# Shaping a minibinder against glucose 1-dehydrogenase 2

The target, glucose 1-dehydrogenase 2 from Alphaproteobacteria: MIGSSSKELTRRALITGAATGLGREIALTLARDGYDVGLADRDKPSLDKLMNHPDLENVNTIPVSIELLSEESINEGFSDVINGLGGLDVLVNNAAKPLIKQAIDVTWDEWDDVLNINLKGSFFLACLLADHCIQNNKPGSIVNISSTHGLTGISGRTIYGISKGGMNQMTRMLAIEWAQTGVRVNTVAPSTILTESRKEMLKDPEVRQRMLNRIPTGEFPEPSEVAAAVKYLASKEAKSVTGHILVVDGGLTAA

The starting design, a 63-residue minibinder: MKKKKLSPEAQALYDELIDLFNEGNDGADFDFAEAIEEMKEDGKLTIEILESLVKIMKEILSN

Predicted starting complex, target first:
Amino acid sequence: MIGSSSKELTRRALITGAATGLGREIALTLARDGYDVGLADRDKPSLDKLMNHPDLENVNTIPVSIELLSEESINEGFSDVINGLGGLDVLVNNAAKPLIKQAIDVTWDEWDDVLNINLKGSFFLACLLADHCIQNNKPGSIVNISSTHGLTGISGRTIYGISKGGMNQMTRMLAIEWAQTGVRVNTVAPSTILTESRKEMLKDPEVRQRMLNRIPTGEFPEPSEVAAAVKYLASKEAKSVTGHILVVDGGLTAA
Amino acid sequence: MKKKKLSPEAQALYDELIDLFNEGNDGADFDFAEAIEEMKEDGKLTIEILESLVKIMKEILSN
């Protein structure tokens, strides 16, 4: 039936860490599905390059500068997205900072940096999305990008793993708290994914063998597989999925 | 299996590679770092491999 506002059929997503890698693939996947997208990153040159991608031609796209270490930047960036898109329905918390270091060598400031970016910043963005959706009496979906290192341990990645484990529990806590509001909260937890830049590193047969011998399927997930999981969790077809950790890892953590 | 010690030149490249992984933004480098440590322990981590990986990481981070 023609007669409904086309505005009610449009979905609007904010993706953090959107300029490159997995965030870029998530953003393009949602845009190809008809989402208007807010593209948040601190890497302005890479965002500018992404803005020219042909898959963004048929949707509204807003580049946004968000520094996850800054409360002011988070609030202003979120407001800019709301104003530029006319509202927001989906948040993908993808931005993250790694740290490869033995636990006893981690400094106080490195702890704060990793936790504030990977966990605290994502939490406050989630609260902003939820408040927006609740105030406007509409459903919402938050998809947190975690890691298999938030589920199982590995040497030398302790603070990163703590931050991703915290993100998994944040997903559960917020999903329960917001269950009756129509705001859903879920996580996608990938293993290492095969980005274009990483394909070059795998050309060495010894590196490739050691990377892949622990994965039951024998392959890294492609970025598009992780993006497909995000798209599902964001969609109305996932109405009853909340508080879930969806692992995309070729069986790595099941073994 | 016995732990293999890197030459001073190889150790410098290894340390540089870890620093470059820590500058990255996606966490994929954790599994690469683990693979590199395993190669070091097995005596399979050559200067040629380290130079190649450092070059790749520099290109990734500069673009």

On the target, the site takes in loop residues P98, L99, I100, I154, R157 and T192, helical H149 and Y160, and a stretch from S197 to R214 that mixes hydrophobic and charged side chains. The binder meets it mainly through helix 2, with helices 1 and 3 contributing.

All structures and binding outcomes here come from computation, and none has been measured. Each mutant is made from the running best, initially the starting design, and is compared with it.

## Helix 1 and the edges of the site

What does N22L do in the binder's helix 1? The mutant ranks worse. N22 rests against target L99 and I100 and hydrogen-bonds to the I100 backbone. Leucine's side chain cannot make such a bond, which may explain the result, but the mutant's placement is too uncertain to read its contacts.

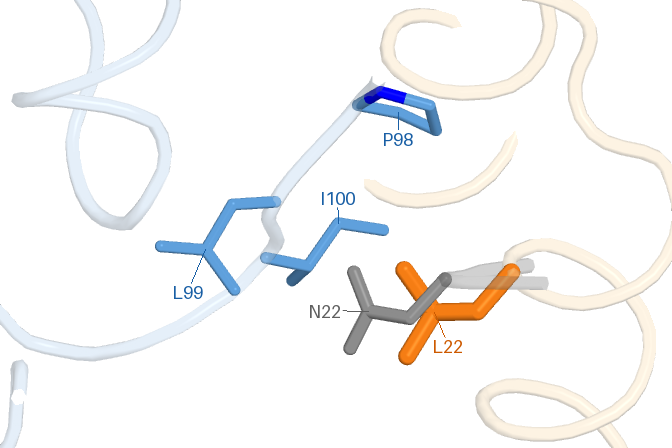
N22L beside target P98, L99 and I100, with the old side chain gray, the new one orange and target residues blue. In every panel, a dashed line is a polar contact in that particular model; the text counts only contacts that most of the models share.

How do E38D in helix 2 and I56L in helix 3 fare together? The ranking holds about level, and neither is kept. The shorter acid still lies against target R210 and adds a hydrogen bond involving backbone. Leucine touches target E200 and M201, just as isoleucine does.

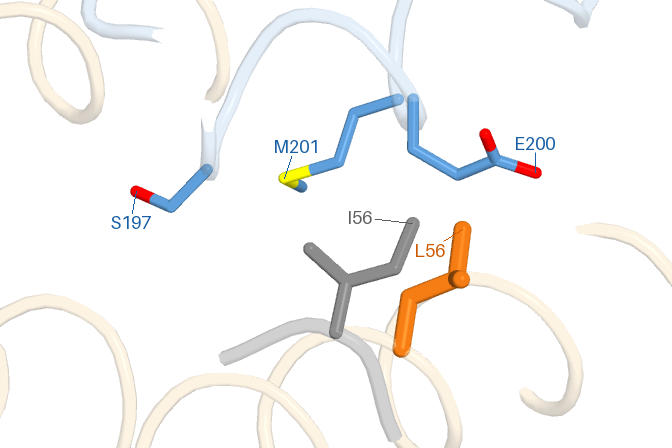
I56L with target S197, E200 and M201.

## The first turns of helix 2

What comes of G27W? It ranks about the same and is not carried forward. Glycine has no steady contact with the target, whereas tryptophan reaches target A96 and Y160 and hydrogen-bonds to the latter. Added contact need not improve a design.

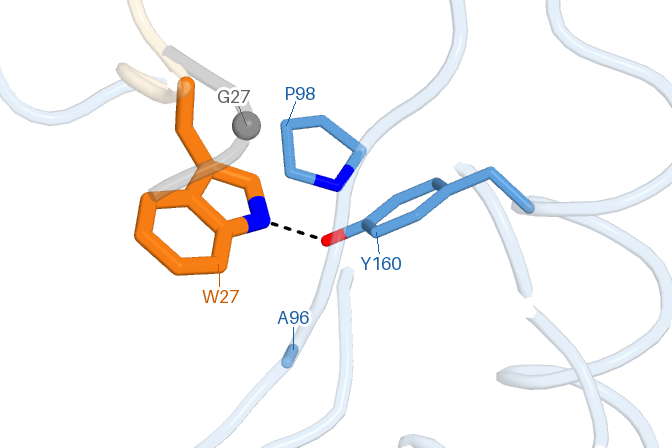
G27W with target A96, P98 and Y160.

And F30L? This mutant ranks far better and becomes the running best. F30 sits among target P98, L99, I100, H149, R157 and Y160, with a backbone hydrogen bond to R157. Leucine keeps all of this except the L99 contact, and binder E37 gains a salt bridge to R157. A smaller hydrophobic side chain may fit this pocket more easily, letting the helix settle.

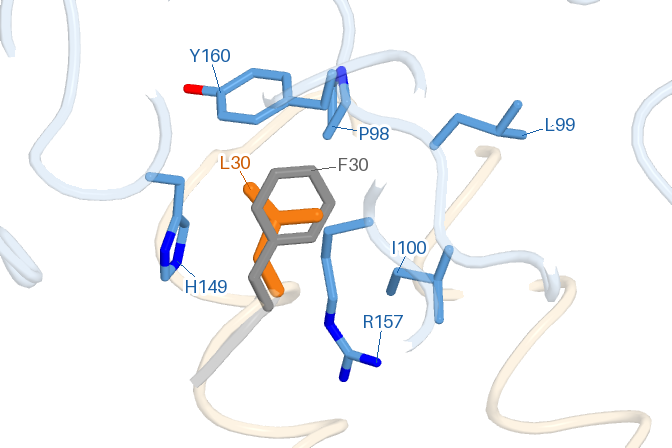
F30L with target P98, L99, I100, H149, R157 and Y160.

How does A28N compare? It ranks worse. Alanine only grazes target T192, I193, L194, R198 and M211. Asparagine presses against T192 and I193 and hydrogen-bonds to the I193 backbone, but binder F32 loses target L194. The larger side chain may crowd this loop.

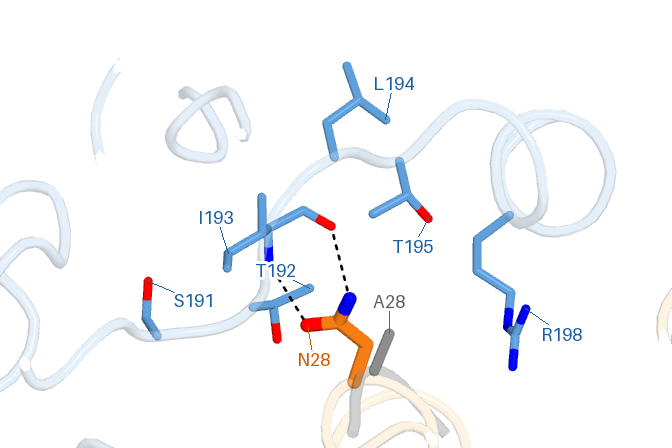
A28N with target S191 through T195 and R198.

## The middle of helix 2 and its neighbors

What is the effect of F32I? The ranking hardly moves, so phenylalanine stays. F32 lies in a largely hydrophobic patch formed by target L194, R198, M201, L202, V207 and M211. Isoleucine gives up L194 and V207, while binder N22 gains a backbone hydrogen bond with target K97. An aromatic ring appears dispensable here.

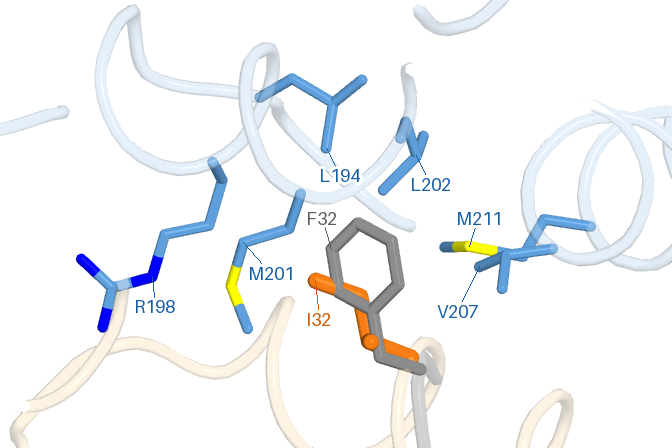
F32I with target L194, R198, M201, L202, V207 and M211.

What happens with E34R and, in helix 3, I49T? The pair ranks better, and both join the running best. Threonine replaces a hydrophobic contact with target D204 by a hydrogen bond, a more natural match for an acid. Arginine keeps the contact with target I154 but brings positive charge near target R214, and binder D31 no longer packs against target T192. T49 is the easier change to rationalize, but neither mutation is tested alone.

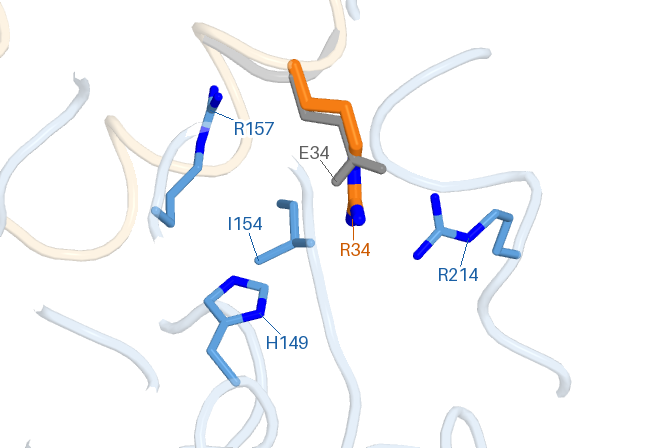
E34R with target H149, I154, R157 and R214.

Where do L30A and F32I together leave the design? They rank worse. Alanine keeps its contact and backbone bond with target R157 but loses P98, I100, H149 and Y160, and I32 again misses L194 and V207. Binder D26 trades its salt bridge with target R198 for contacts with T195 and S197, and binder D31 loses its bond to T192.

Since F32I alone makes little difference on the earlier design, the underfilled pocket at position 30 is the likelier cause. Leucine seems to strike a balance between phenylalanine and alanine.

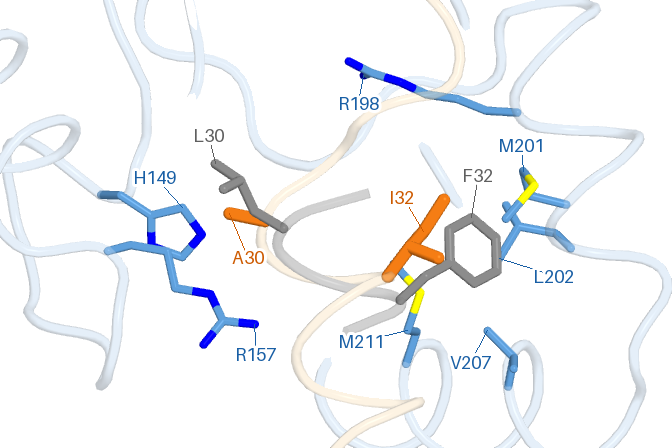
L30A and F32I with target H149, R157, R198, M201, L202, V207 and M211.

How about D31E with R34E? This mutant ranks far worse. D31 hydrogen-bonds to target H149 and T192 and touches M211. The longer glutamate bonds to T192 and touches S191, but loses H149 and M211. Binder F32, A35 and M57 also lose target L194, M211 and R198, respectively.

E34 forms a salt bridge with target R214 in place of a like-charge pairing, yet this does not rescue the mutant. The longer acid at 31 may displace the helix, although the reversal at 34 could share the blame.

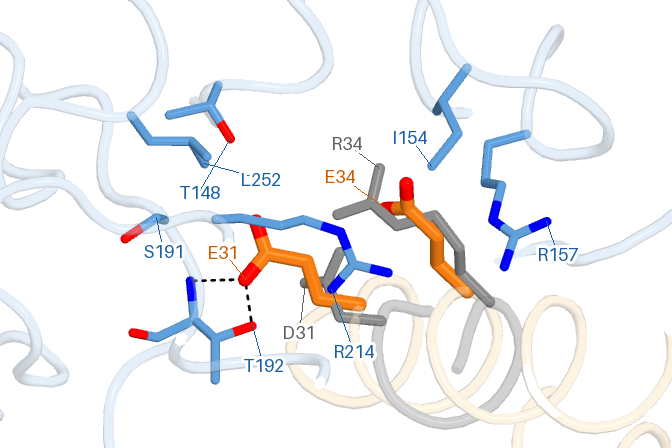
D31E and R34E with target T148, I154, R157, S191, T192, R214 and L252.

## Helix 2 beside the target's loops

What does A28N do now that R34 and T49 are present? Again it ranks worse. Asparagine replaces alanine's light contacts with packing on target T192 and the same bond to the I193 backbone, while binder D31 and R34 gain contact with target T192 and R214. This time F32 keeps L194, so that loss cannot explain both results. The cost may lie in fitting a larger polar group into a tight space.

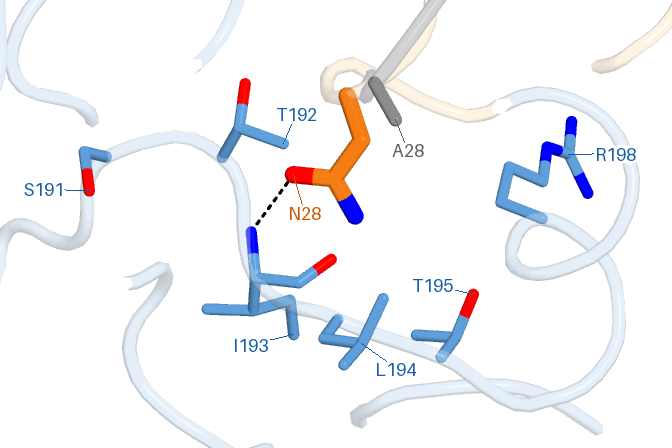
A28N on the updated design, with target S191 through T195 and R198.

How does G27P fare? It ranks better and is adopted into the running best. Glycine brushes target P98, and proline adds only a light touch on Y160, so contacts explain little. Proline often suits the first turn of a helix and may stiffen the backbone here, which would fit with the bulkier tryptophan bringing no gain.

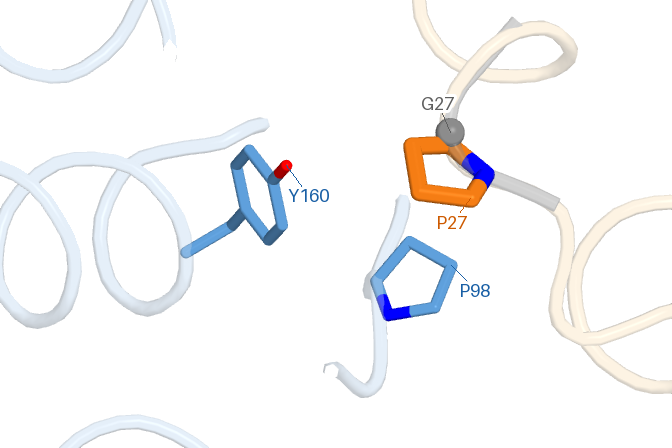
G27P with target P98 and Y160.

## Along helix 2 and its flanking loops

What follows from F32V and E37K? Together they rank worse. Valine retains only target M201 and M211 from the hydrophobic patch. Lysine swaps the salt bridge with target R157 for a hydrogen bond to S155. Binder D31 and R34 gain contacts with target T192 and the R210 backbone, but D31 loses H149 and binder A35 loses M211. Either thinner packing or the reversed charge could be responsible.

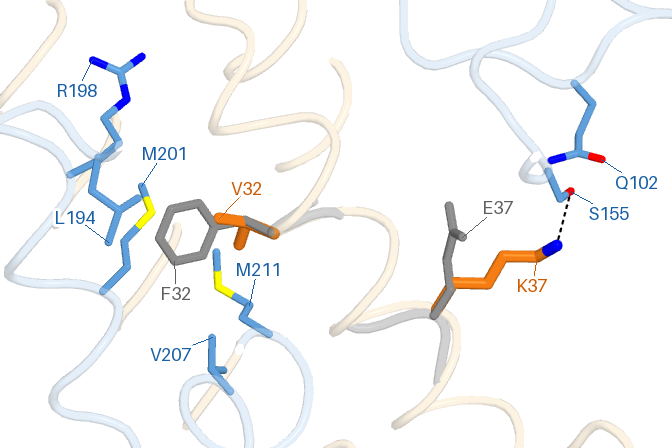
F32V and E37K with target Q102, S155, L194, R198, M201, V207 and M211.

And A35R with K44H, in the loop after helix 2? The result ranks worse. A35 touches target M211, whereas arginine extends to R210 and R214 as well, putting like charges close together. Histidine removes K44's like-charge pairing with R210 and hydrogen-bonds to target E206. Meanwhile binder D31 loses target H149 while gaining packing on T192, and binder E38 loses R210. Bulk and positive charge at 35 are plausible causes, though K44H cannot be excluded.

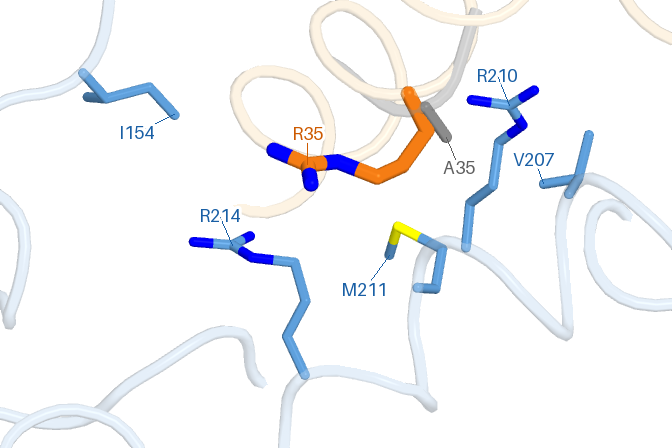
A35R with target I154, V207, R210, M211 and R214.

What do N25D, in the loop before helix 2, and F32M bring? They rank worse. Position 25 stays at the margin, skimming target A96 and P98 instead of R42, K97 and P98. Methionine loses target L194 and V207, binder D31 and A35 both lose M211, and binder P27 settles against target Y160. Isoleucine at 32 sheds the same contacts as methionine with little effect, so those losses alone do not explain the outcome.

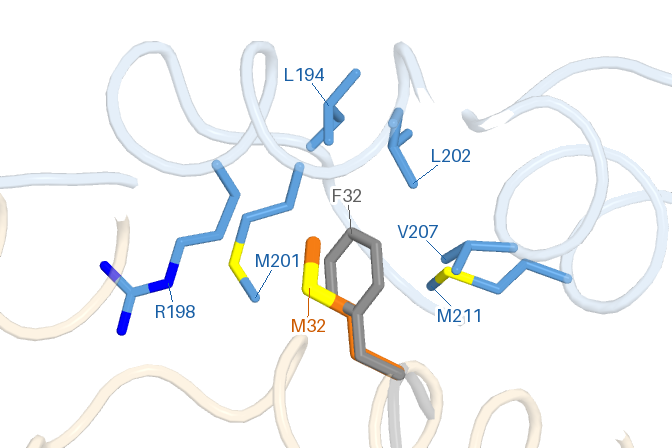
F32M with target L194, R198, M201, L202, V207 and M211.

What does A33M change? The mutant ranks about the same, and alanine stays. Both side chains rest on target I100, and methionine's extra length finds no new partner.

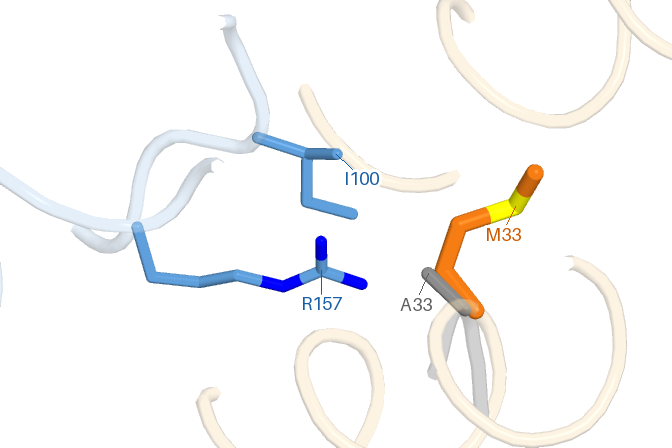
A33M with target I100 and R157.

## The whole interface

The best design overall carries G27P, F30L, E34R and I49T: MKKKKLSPEAQALYDELIDLFNEGNDPADLDFARAIEEMKEDGKLTIETLESLVKIMKEILSN

It ranks far better than the starting design, and its interface is predicted with confidence.

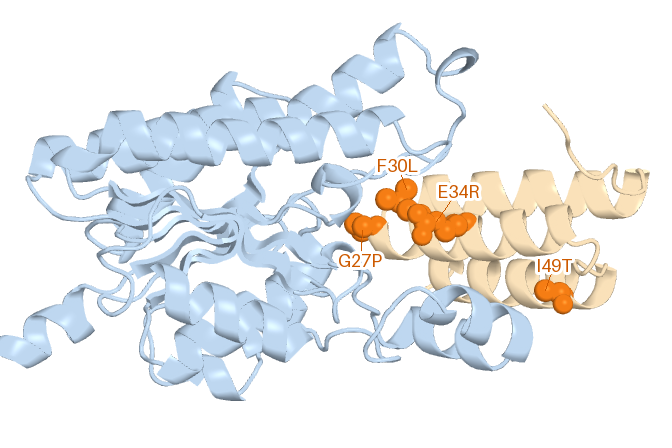
The final complex, with the target pale blue, the binder pale orange and the side chains that differ from the start as orange spheres.

The predictions favor a medium-sized hydrophobic side chain at binder position 30, with leucine against target P98, H149, R157 and Y160. Position 32 suits a substantial hydrophobic group, phenylalanine or isoleucine, against target M201, L202 and M211. Binder F21, L53, I56 and M57 also cover M201.

Around this core, the favored design keeps N22 bonded to the target's I100 backbone and a short acid at 31 between target H149 and T192. Binder D26, D29, E37, E38 and D42 pair with the target's arginines. Proline is preferred at 27, while R34 and T49 are supported only as a pair.

The predictions argue against leucine at 22 and asparagine at 28. Less certainly, because these come with other mutations, they disfavor alanine at 30, a longer acid at 31 and positive charge at 35 or 37. Extra bulk at 27 or 33 brings no predicted gain.